The target was poly-gamma-glutamate synthesis protein (capsule biosynthesis protein) from Actinomycetes.

Target sequence: MSPRSSPARTWRSVIWRPCTGRRAAPTPATRTSSRPPRLATALRTTGFDSCSTASNHTLDDGAEGVRRTLDALDGAGVRHAGSARTAAEAARPTILSAGPGKGAAKVAHLAYTYGTNDIPLPADRPWTVNVTDERKIIEEARAARRAGADVVVLSAHWGTEWQDEPDAGQRDLAERLTASTDRGRPDIDLIIGTHAHVPQAYEKVNGTWVVYGMGDQIAGDMINYEGAQDPRGNQSSMGRFTFAPPAKPGERWRVRKAEFVPQWYDTVTGRAVNLNASLDSPEGGAEHLREIRDRIRAVVLGRGADRDGLLMGE

Starting minibinder sequence: MIELDFLSIEGGGIILVIKRTEITEEQHETGKTDELTPVELTNKLIDEVRKAGLSDEIDKTYISN

Computed backbone of the complex, before any changes:
Amino acid sequence: MSPRSSPARTWRSVIWRPCTGRRAAPTPATRTSSRPPRLATALRTTGFDSCSTASNHTLDDGAEGVRRTLDALDGAGVRHAGSARTAAEAARPTILSAGPGKGAAKVAHLAYTYGTNDIPLPADRPWTVNVTDERKIIEEARAARRAGADVVVLSAHWGTEWQDEPDAGQRDLAERLTASTDRGRPDIDLIIGTHAHVPQAYEKVNGTWVVYGMGDQIAGDMINYEGAQDPRGNQSSMGRFTFAPPAKPGERWRVRKAEFVPQWYDTVTGRAVNLNASLDSPEGGAEHLREIRDRIRAVVLGRGADRDGLLMGE
Amino acid sequence: MIELDFLSIEGGGIILVIKRTEITEEQHETGKTDELTPVELTNKLIDEVRKAGLSDEIDKTYISN
């Protein structure tokens, strides 16, 4: 492991949360400025286009941590949503083009967090982190639409850690946001939830897909509030949503295919395992993987998503 | 058409990332693309993070309290 000195503290803060209600102790060496750019480069090289920076840990290293994180993402060419270095940046929706050229479809990425672990926003910079506010979310969605967004995706950091069922706050906010329309067009086209550390249901709410919680696709040992390694912390689903253009400009893009792909992170091998298709083979050694898949599937489908067309993908 | 892939790595230090891919109607109907499967995408990220000397960001223990 390379020596660590203070890499972008927001990366560490967004990433390393004190699991016992306290932050993990910093390493003895200050984080180097080279770790956040290297992580951001890994995201870009892998092919990712945008990263949510709104979580309960966004402010663990204050505004300087936010600056370091966003500078690293910018330097690697990874877009971002959820925090800001200036008021002007905070006011601009993040718009991704789906392909080359002027006619490429545009995806807006919005990201909000329920809170910042009681760390106050800087008094003179209340825009530094997107803290959940229904009106602010809708305002940004409409601004993104005015800027040409064809599909508006909200990353929502919300819910109760280690809880399989979406909590009341998740359900109520999803209901309100998905019910919001502007001239008959829904303001939000997809909500993707994080924070719970376990898989949660997918649900079509007012005609809009909501993933209440994806779980963690990549995670080492995951210790719950009881001090025990919780196997659900290595169980997850990856969401895949295929949007098709409408027949008429200005109409809603429709989801032509909605999928979840169950995953298990094997901490022994350090690899993600696909829990689909090949596990139905009668070959030995697969029974525990089938049990994991079946648990993930039961949670994901527990609010009826399969009746609305959600498929288990590969 | 636009295919959107979502991956969350809170325990590994990445909140949520989006990968978007433009696909044709034929690719959608056949399912044949050159794109990585979701598990391959996750494992590619693991490989890139480890290659960058950042395995500790992936292997670290997350503790709730």
């Amino acid at each position: 492991m390379s020596p660590r000195s203070s890499p972008a503290r927001t990366w560490r803060s967004v990433i390393w949360r004190p699991c016992t209600g306290r932050r993990a102790a910093p390493t003895p060496a200050t984080r180097t400025s080279s770790r956040p750019p290297r992580l951001a480069t890994a995201l870009r090289t892998t092919g990712f286009d945008s990263c949510s920076t709104a979580s309960n840990h966004t402010l663990d290293d204050g505004a300087e941590g936010v600056r370091r994180t966003l500078d690293a993402l910018d330097g690697a060419g990874v877009r971002h949503a959820g925090s800001a270095r200036t008021a002007a940046e905070a006011a601009r929706p993040t718009i991704l083009s789906a392909g080359p050229g002027k006619g490429a479809a545009k995806v807006a990425h919005l990201a909000y967090t329920y809170g910042t672990n009681d760390i106050p926003l800087p008094a003179d910079r209340p825009w530094t982190v997107n803290v959940t506010d229904e009106r602010k979310i809708i305002e940004e969605a409409r601004a993104a639409r005015r800027a040409g967004a064809d599909v508006v995706v909200l990353s929502a950091h919300w819910g109760t850690e280690w809880q399989d069922e979406p909590d009341a706050g998740q359900r109520d906010l999803a209901e309100r946001l998905t019910a919001s329309t502007d001239r008959g067009r829904p303001d939000i086209d997809l909500i993707i939830g994080t924070h719970a550390h376990v898989p949660q249901a997918y649900e079509k709410v007012n005609g809009t897909w909501v993933v209440y919680g994806m779980g963690d696709q990549i995670a080492g040992d995951m210790i719950n509030y009881e001090g025990a390694q919780d196997p659900r912390g290595n169980q997850s689903s990856m969401g895949r949503f295929t949007f098709a253009p409408p027949a008429k400009p200005g109409e809603r893009w429709r989801v032509r295919k909605a999928e979840f792909v169950p995953q298990w992170y094997d901490t022994v091998t350090g690899r993600a395992v696909n829990l689909n298709a090949s596990l139905d083979s009668p070959e030995g050694g697969a029974e525990h993987l089938r049990e994991i898949r079946d648990r993930i599937r039961a949670v994901v489908l527990g609010r009826g998503a399969d009746r609305d067309g959600l498929l288990m993908g590969e | 058409m636009i295919e959107l892939d979502f991956l969350s790595i809170e325990g590994g230090g990445i909140i949520l990332v989006i990968k978007r891919t433009e696909i044709t109607e034929e690719q959608h109907e056949t399912g044949k693309t050159d794109e990585l499967t979701p598990v391959e995408l996750t494992n590619k990220l693991i490989d890139e993070v480890r290659k960058a000397g950042l395995s500790d960001e992936i292997d670290k223990t997350y503790i709730s309290n």

All structures and binding effects described here were computed, not measured.

## Variant 1: H28L and I63R

Binder H28, in the first helix, lay against target R256 and K257, and binder I63, in the third strand, touched target I223. With H28L and I63R, the modelled interface improved, and both replacements were carried forward. L28 kept the histidine's partners and added target T242, which binder I23 now also reached, while R63 still touched I223. Fuller packing around T242 may explain the gain, but neither replacement was tested alone.

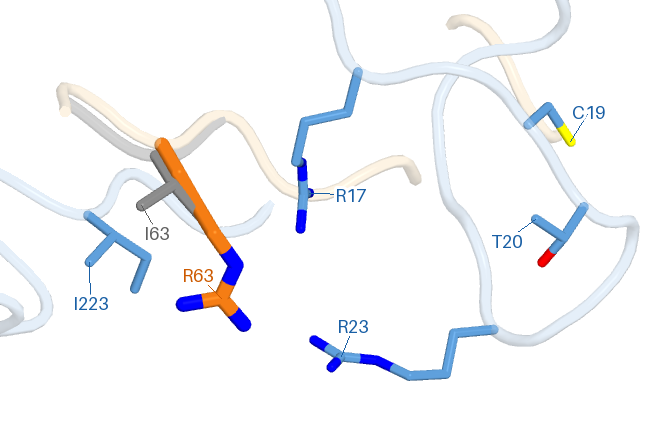
Binder I63R near target R17, T20, R23 and I223, with the old side chain in gray, the new one in orange and target residues in blue. In every panel, a dashed line is a polar contact in that particular model; the description keeps to bonds found in a majority of the models.

## Variant 2: N65Q

N65Q lengthened the binder's last residue, which only grazed target Y225. The replacement was predicted to be neutral and was not kept. Glutamine made equally marginal contact, suggesting that a longer amide offered little at this end of the chain.

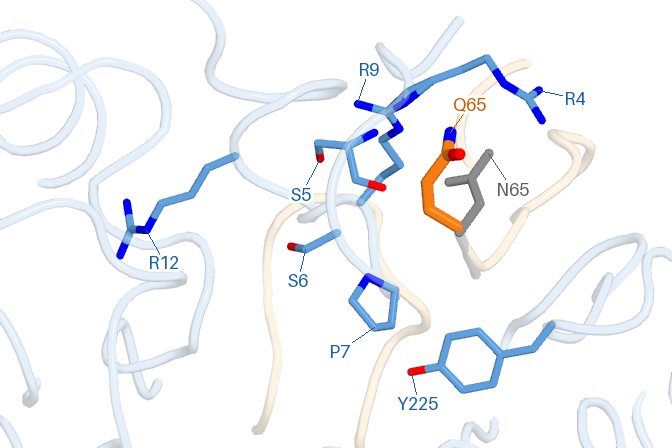
Binder N65Q with target R4, R9, R12 and Y225.

## Variant 3: N43H and G53L

In the binder's second helix, N43 rested against target R271 and A272 and hydrogen-bonded to the A272 backbone. Binder loop residue G53 brushed target R35 and R38. Computed binding went down with N43H and G53L, and both were dropped. H43 kept the hydrogen bond but lost the packing, while L53 reached target L39. Binder V39, T42 and L45 also lost contacts, so the helix may have sat less snugly. Either replacement could have been responsible.

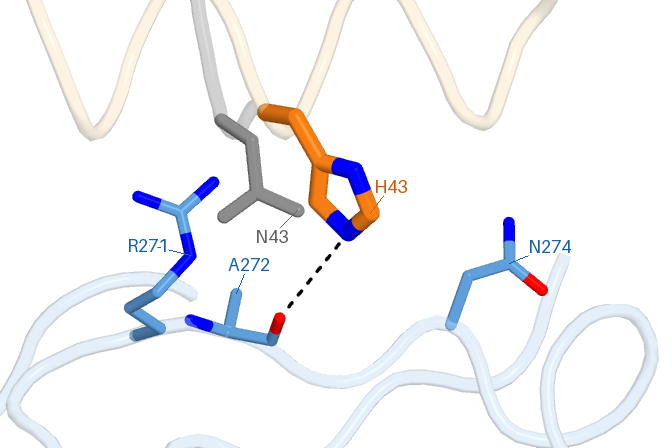
Binder N43H beside target R271, A272 and N274.

## Variant 4: I9V

I9V shortened a binder loop residue that leaned on target I218. Computed binding was essentially unchanged, and isoleucine stayed. Valine preserved the contact, so the smaller branched side chain appeared sufficient.

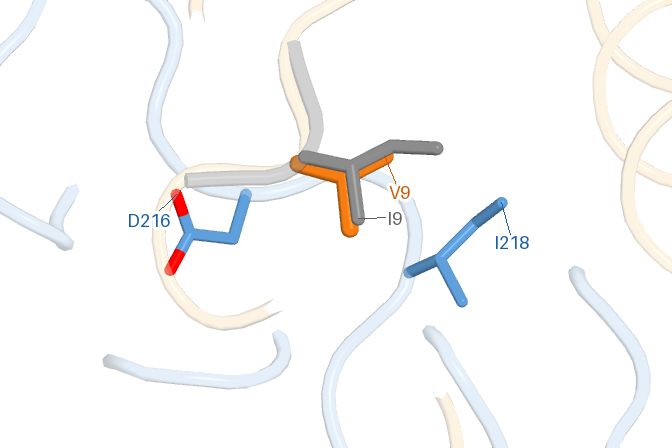
Binder I9V beside target D216 and I218.

## Variant 5: R63W

R63W placed an aromatic ring where the binder's arginine touched target I223. The modelled interface was comparable to that of the best design so far, which kept R63. Tryptophan met I223 just as arginine and isoleucine had, suggesting that this contact did not require a particular side-chain chemistry.

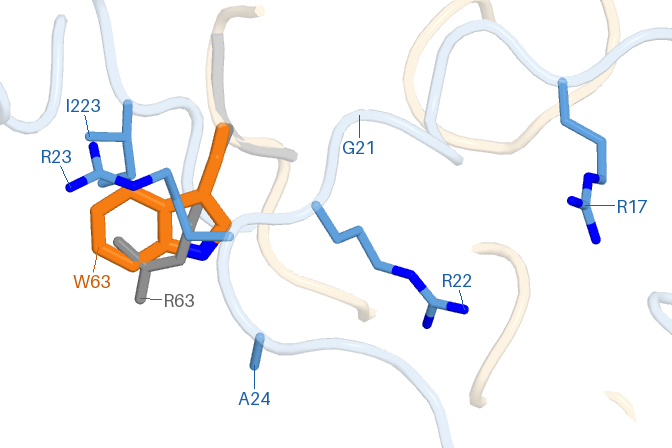
Binder R63W near target R17, R22, R23 and I223.

## Variant 6: L4A and E25D

In the binder's first strand, L4 nestled against target V107 and F243 and paired its backbone with target F241. Binder E25, in the first helix, formed a salt bridge with target R256. The combination of L4A and E25D was predicted to weaken binding and was discarded. The backbone pairing and salt bridge survived, but A4 lost the leucine's hydrophobic contacts and the binder shifted on the target. An underfilled nonpolar site was the likelier cause, although E25D may have contributed.

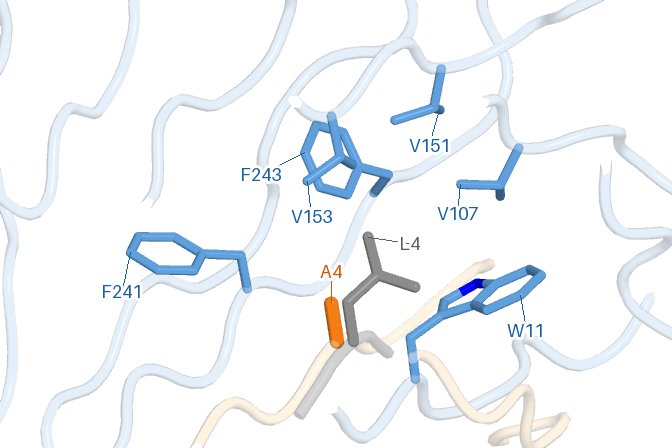
Binder L4A among target V107, V153, F241 and F243.

## Variant 7: G11L

G11L added a side chain to the loop between the binder's first two strands, where glycine had no consistent target contact. Computed binding went up, making this variant the best design so far. L11 reached target L39, and nearby binder S8 gained contact with target M214 and a hydrogen bond to the target G215 backbone. Leucine probably helped by covering nonpolar surface and settling the loop. Binder E10 lost its contacts with target T194 and H195, but it had also done so in variants 2 and 6, so that change did not track the outcome.

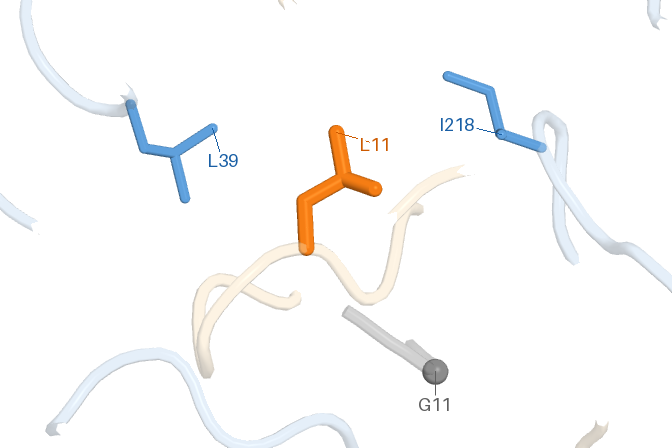
Binder G11L near target L39 and I218, with the earlier binder superposed on the variant's pose.

## Variant 8: G12Y and L41Y

Binder loop residue G12 lay just within reach of target I15, W16 and L39, while binder L41, in the second helix, sat against target F48. The modelled interface deteriorated with G12Y and L41Y, and neither was retained. Y12 found target R35 and P36, but Y41 only skimmed target T46 and F48. Binder P38 also lost its backbone hydrogen bond to target Q263. Poorer packing at F48 or strain in the loop could explain the result, but the two were not separated.

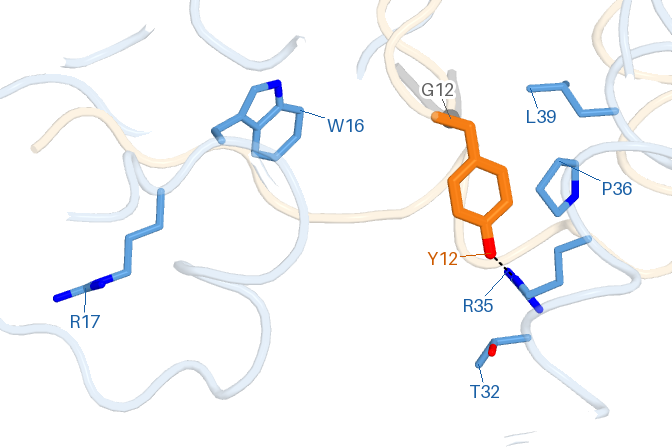
Binder G12Y near target W16, R35, P36 and L39.

## Variant 9: T61H

T61H altered a residue in the binder's third strand that contacted target D221 and I223. It had no appreciable effect on computed binding and was left out. Histidine kept only the D221 contact, implying that side-chain contact with I223 was dispensable here.

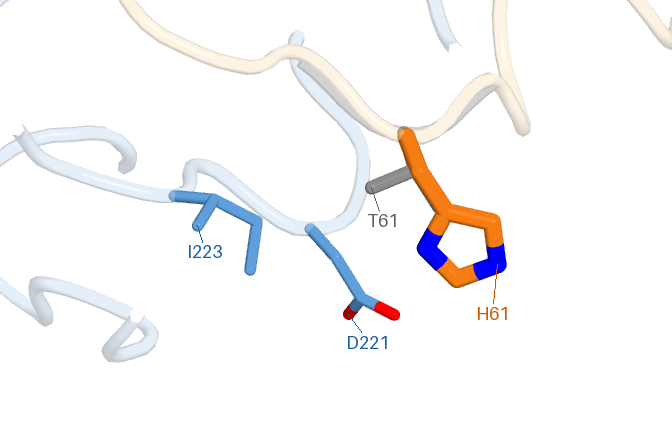
Binder T61H beside target D221 and I223.

## Variant 10: D47L

Binder D47, in the second helix, formed a salt bridge with target R271. D47L was predicted to be neutral, and aspartate remained. Leucine made no persistent target contact, so the ion pair apparently contributed little, perhaps because water competed for both charges.

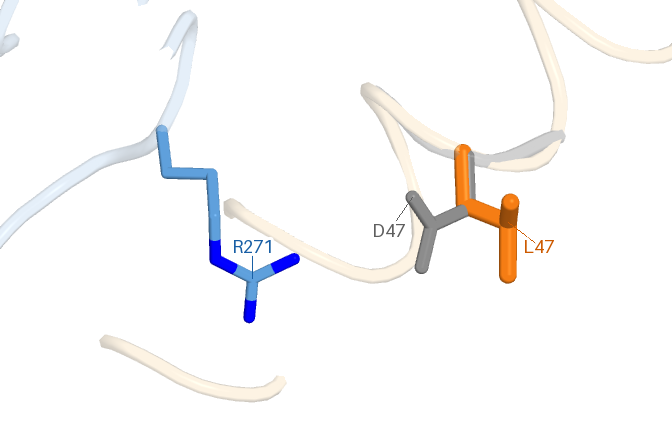
Binder D47L beside target R271.

## Variant 11: F6W

F6W enlarged a ring in the binder's first strand that was surrounded by target V153, L190, I192, M214 and F241. Computed binding went down sharply, and phenylalanine was kept. W6 preserved the backbone hydrogen bond to target G239 and most of the packing, but lost F241. Along the same strand, binder M1, I2 and D5 also lost contacts. The pocket probably could not take the larger indole without disturbing the strand.

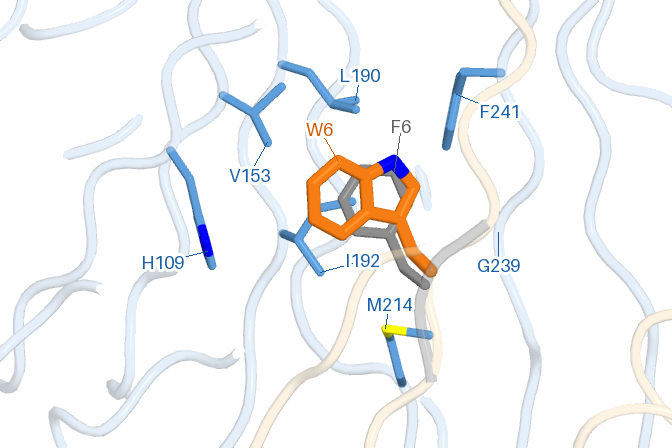
Binder F6W among target V153, L190, I192, M214 and F241.

## Variant 12: S8L

Binder S8, at the end of the first strand, touched target M214, hydrogen-bonded to the target G215 backbone and bonded through its own backbone to target Q217. S8L was predicted to be deleterious and was not adopted. Leucine kept the Q217 bonds but exchanged the other interactions for contact with target T194 and D216. The site seemed better suited to a small hydroxyl group able to satisfy the target backbone than to nonpolar bulk.

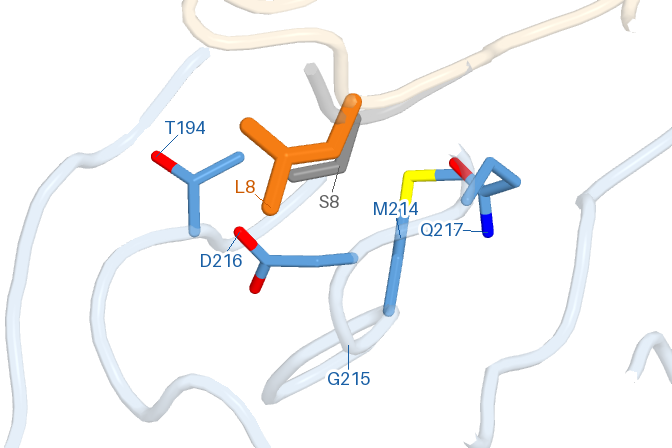
Binder S8L with target T194, M214, G215, D216 and Q217.

## Variant 13: L7Q and I58V

Binder L7, in the first strand, contacted target F48, Q217 and M238, and binder I58, in the third helix, touched target I218. With L7Q and I58V, computed binding held level, so the best design so far stood. Both new residues kept those partners. Glutamine's methylene groups may have stood in for leucine, and valine apparently reached far enough.

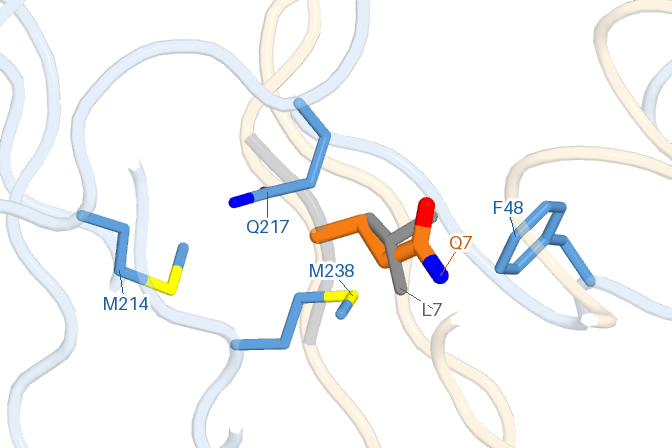
Binder L7Q with target F48, M214, Q217 and M238.

## Variant 14: G12A and R20I

G12A changed the binder glycine loosely associated with target I15, W16 and L39. R20I replaced an arginine in the binder's second strand that lay along target D49, L96, S97 and A98, with hydrogen bonds to D49 and S97. The pair was predicted to be neutral and was not carried forward. A12 made only glancing contacts. I20 kept its backbone bond to D49 and touched target L96, A98 and V107, so nonpolar packing may have offset the lost S97 hydrogen bond.

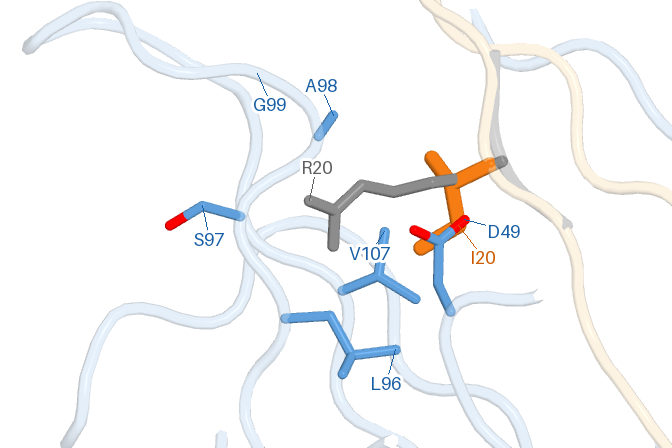
Binder R20I with target D49, L96, S97, A98 and V107.

## Final design and target preferences

Variant 7, carrying H28L, I63R and G11L, ranked highest overall. Its interface was modelled with confidence, and its computed binding was far better than that of the starting design.

Final sequence: MIELDFLSIELGGIILVIKRTEITEEQLETGKTDELTPVELTNKLIDEVRKAGLSDEIDKTYRSN

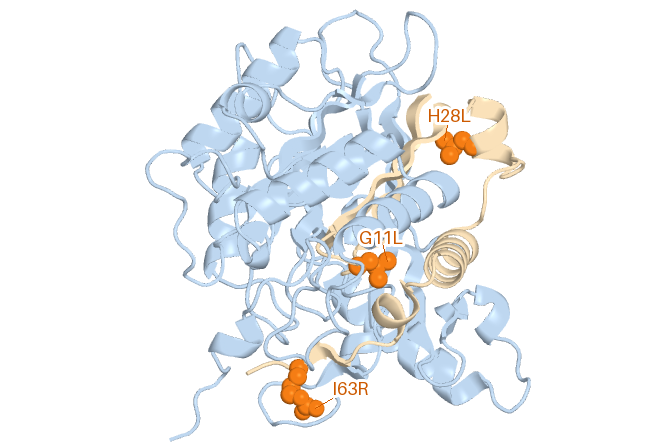
The final complex, with the target in pale blue, the binder in pale orange and the side chains changed from the start as orange spheres.

The predictions favored a binder whose strands paired with the target backbone at Q217, G239, F241 and F243, at D49, S50 and S52, and at D221 and I223. The binder's second helix added packing against target F48, I218 and A272.

Side-chain fit mattered most clearly in the binder's first strand. The models preferred phenylalanine in the hydrophobic pocket at position 6, a small hydrogen-bonding serine at 8 and probably a leucine-sized nonpolar residue at 4. They also favored leucine at binder position 11, facing target L39, and the combination of binder L28 and R63. Binder positions 9, 47, 61, 63 and 65 tolerated the single replacements tried, as did 7 with 58 when changed together, and G12A with R20I.

The predictions argued most strongly against tryptophan at binder position 6, and also against leucine at 8. The pairs L4A with E25D, N43H with G53L, and G12Y with L41Y were likewise disfavored, and each gave up existing packing despite gaining contacts elsewhere.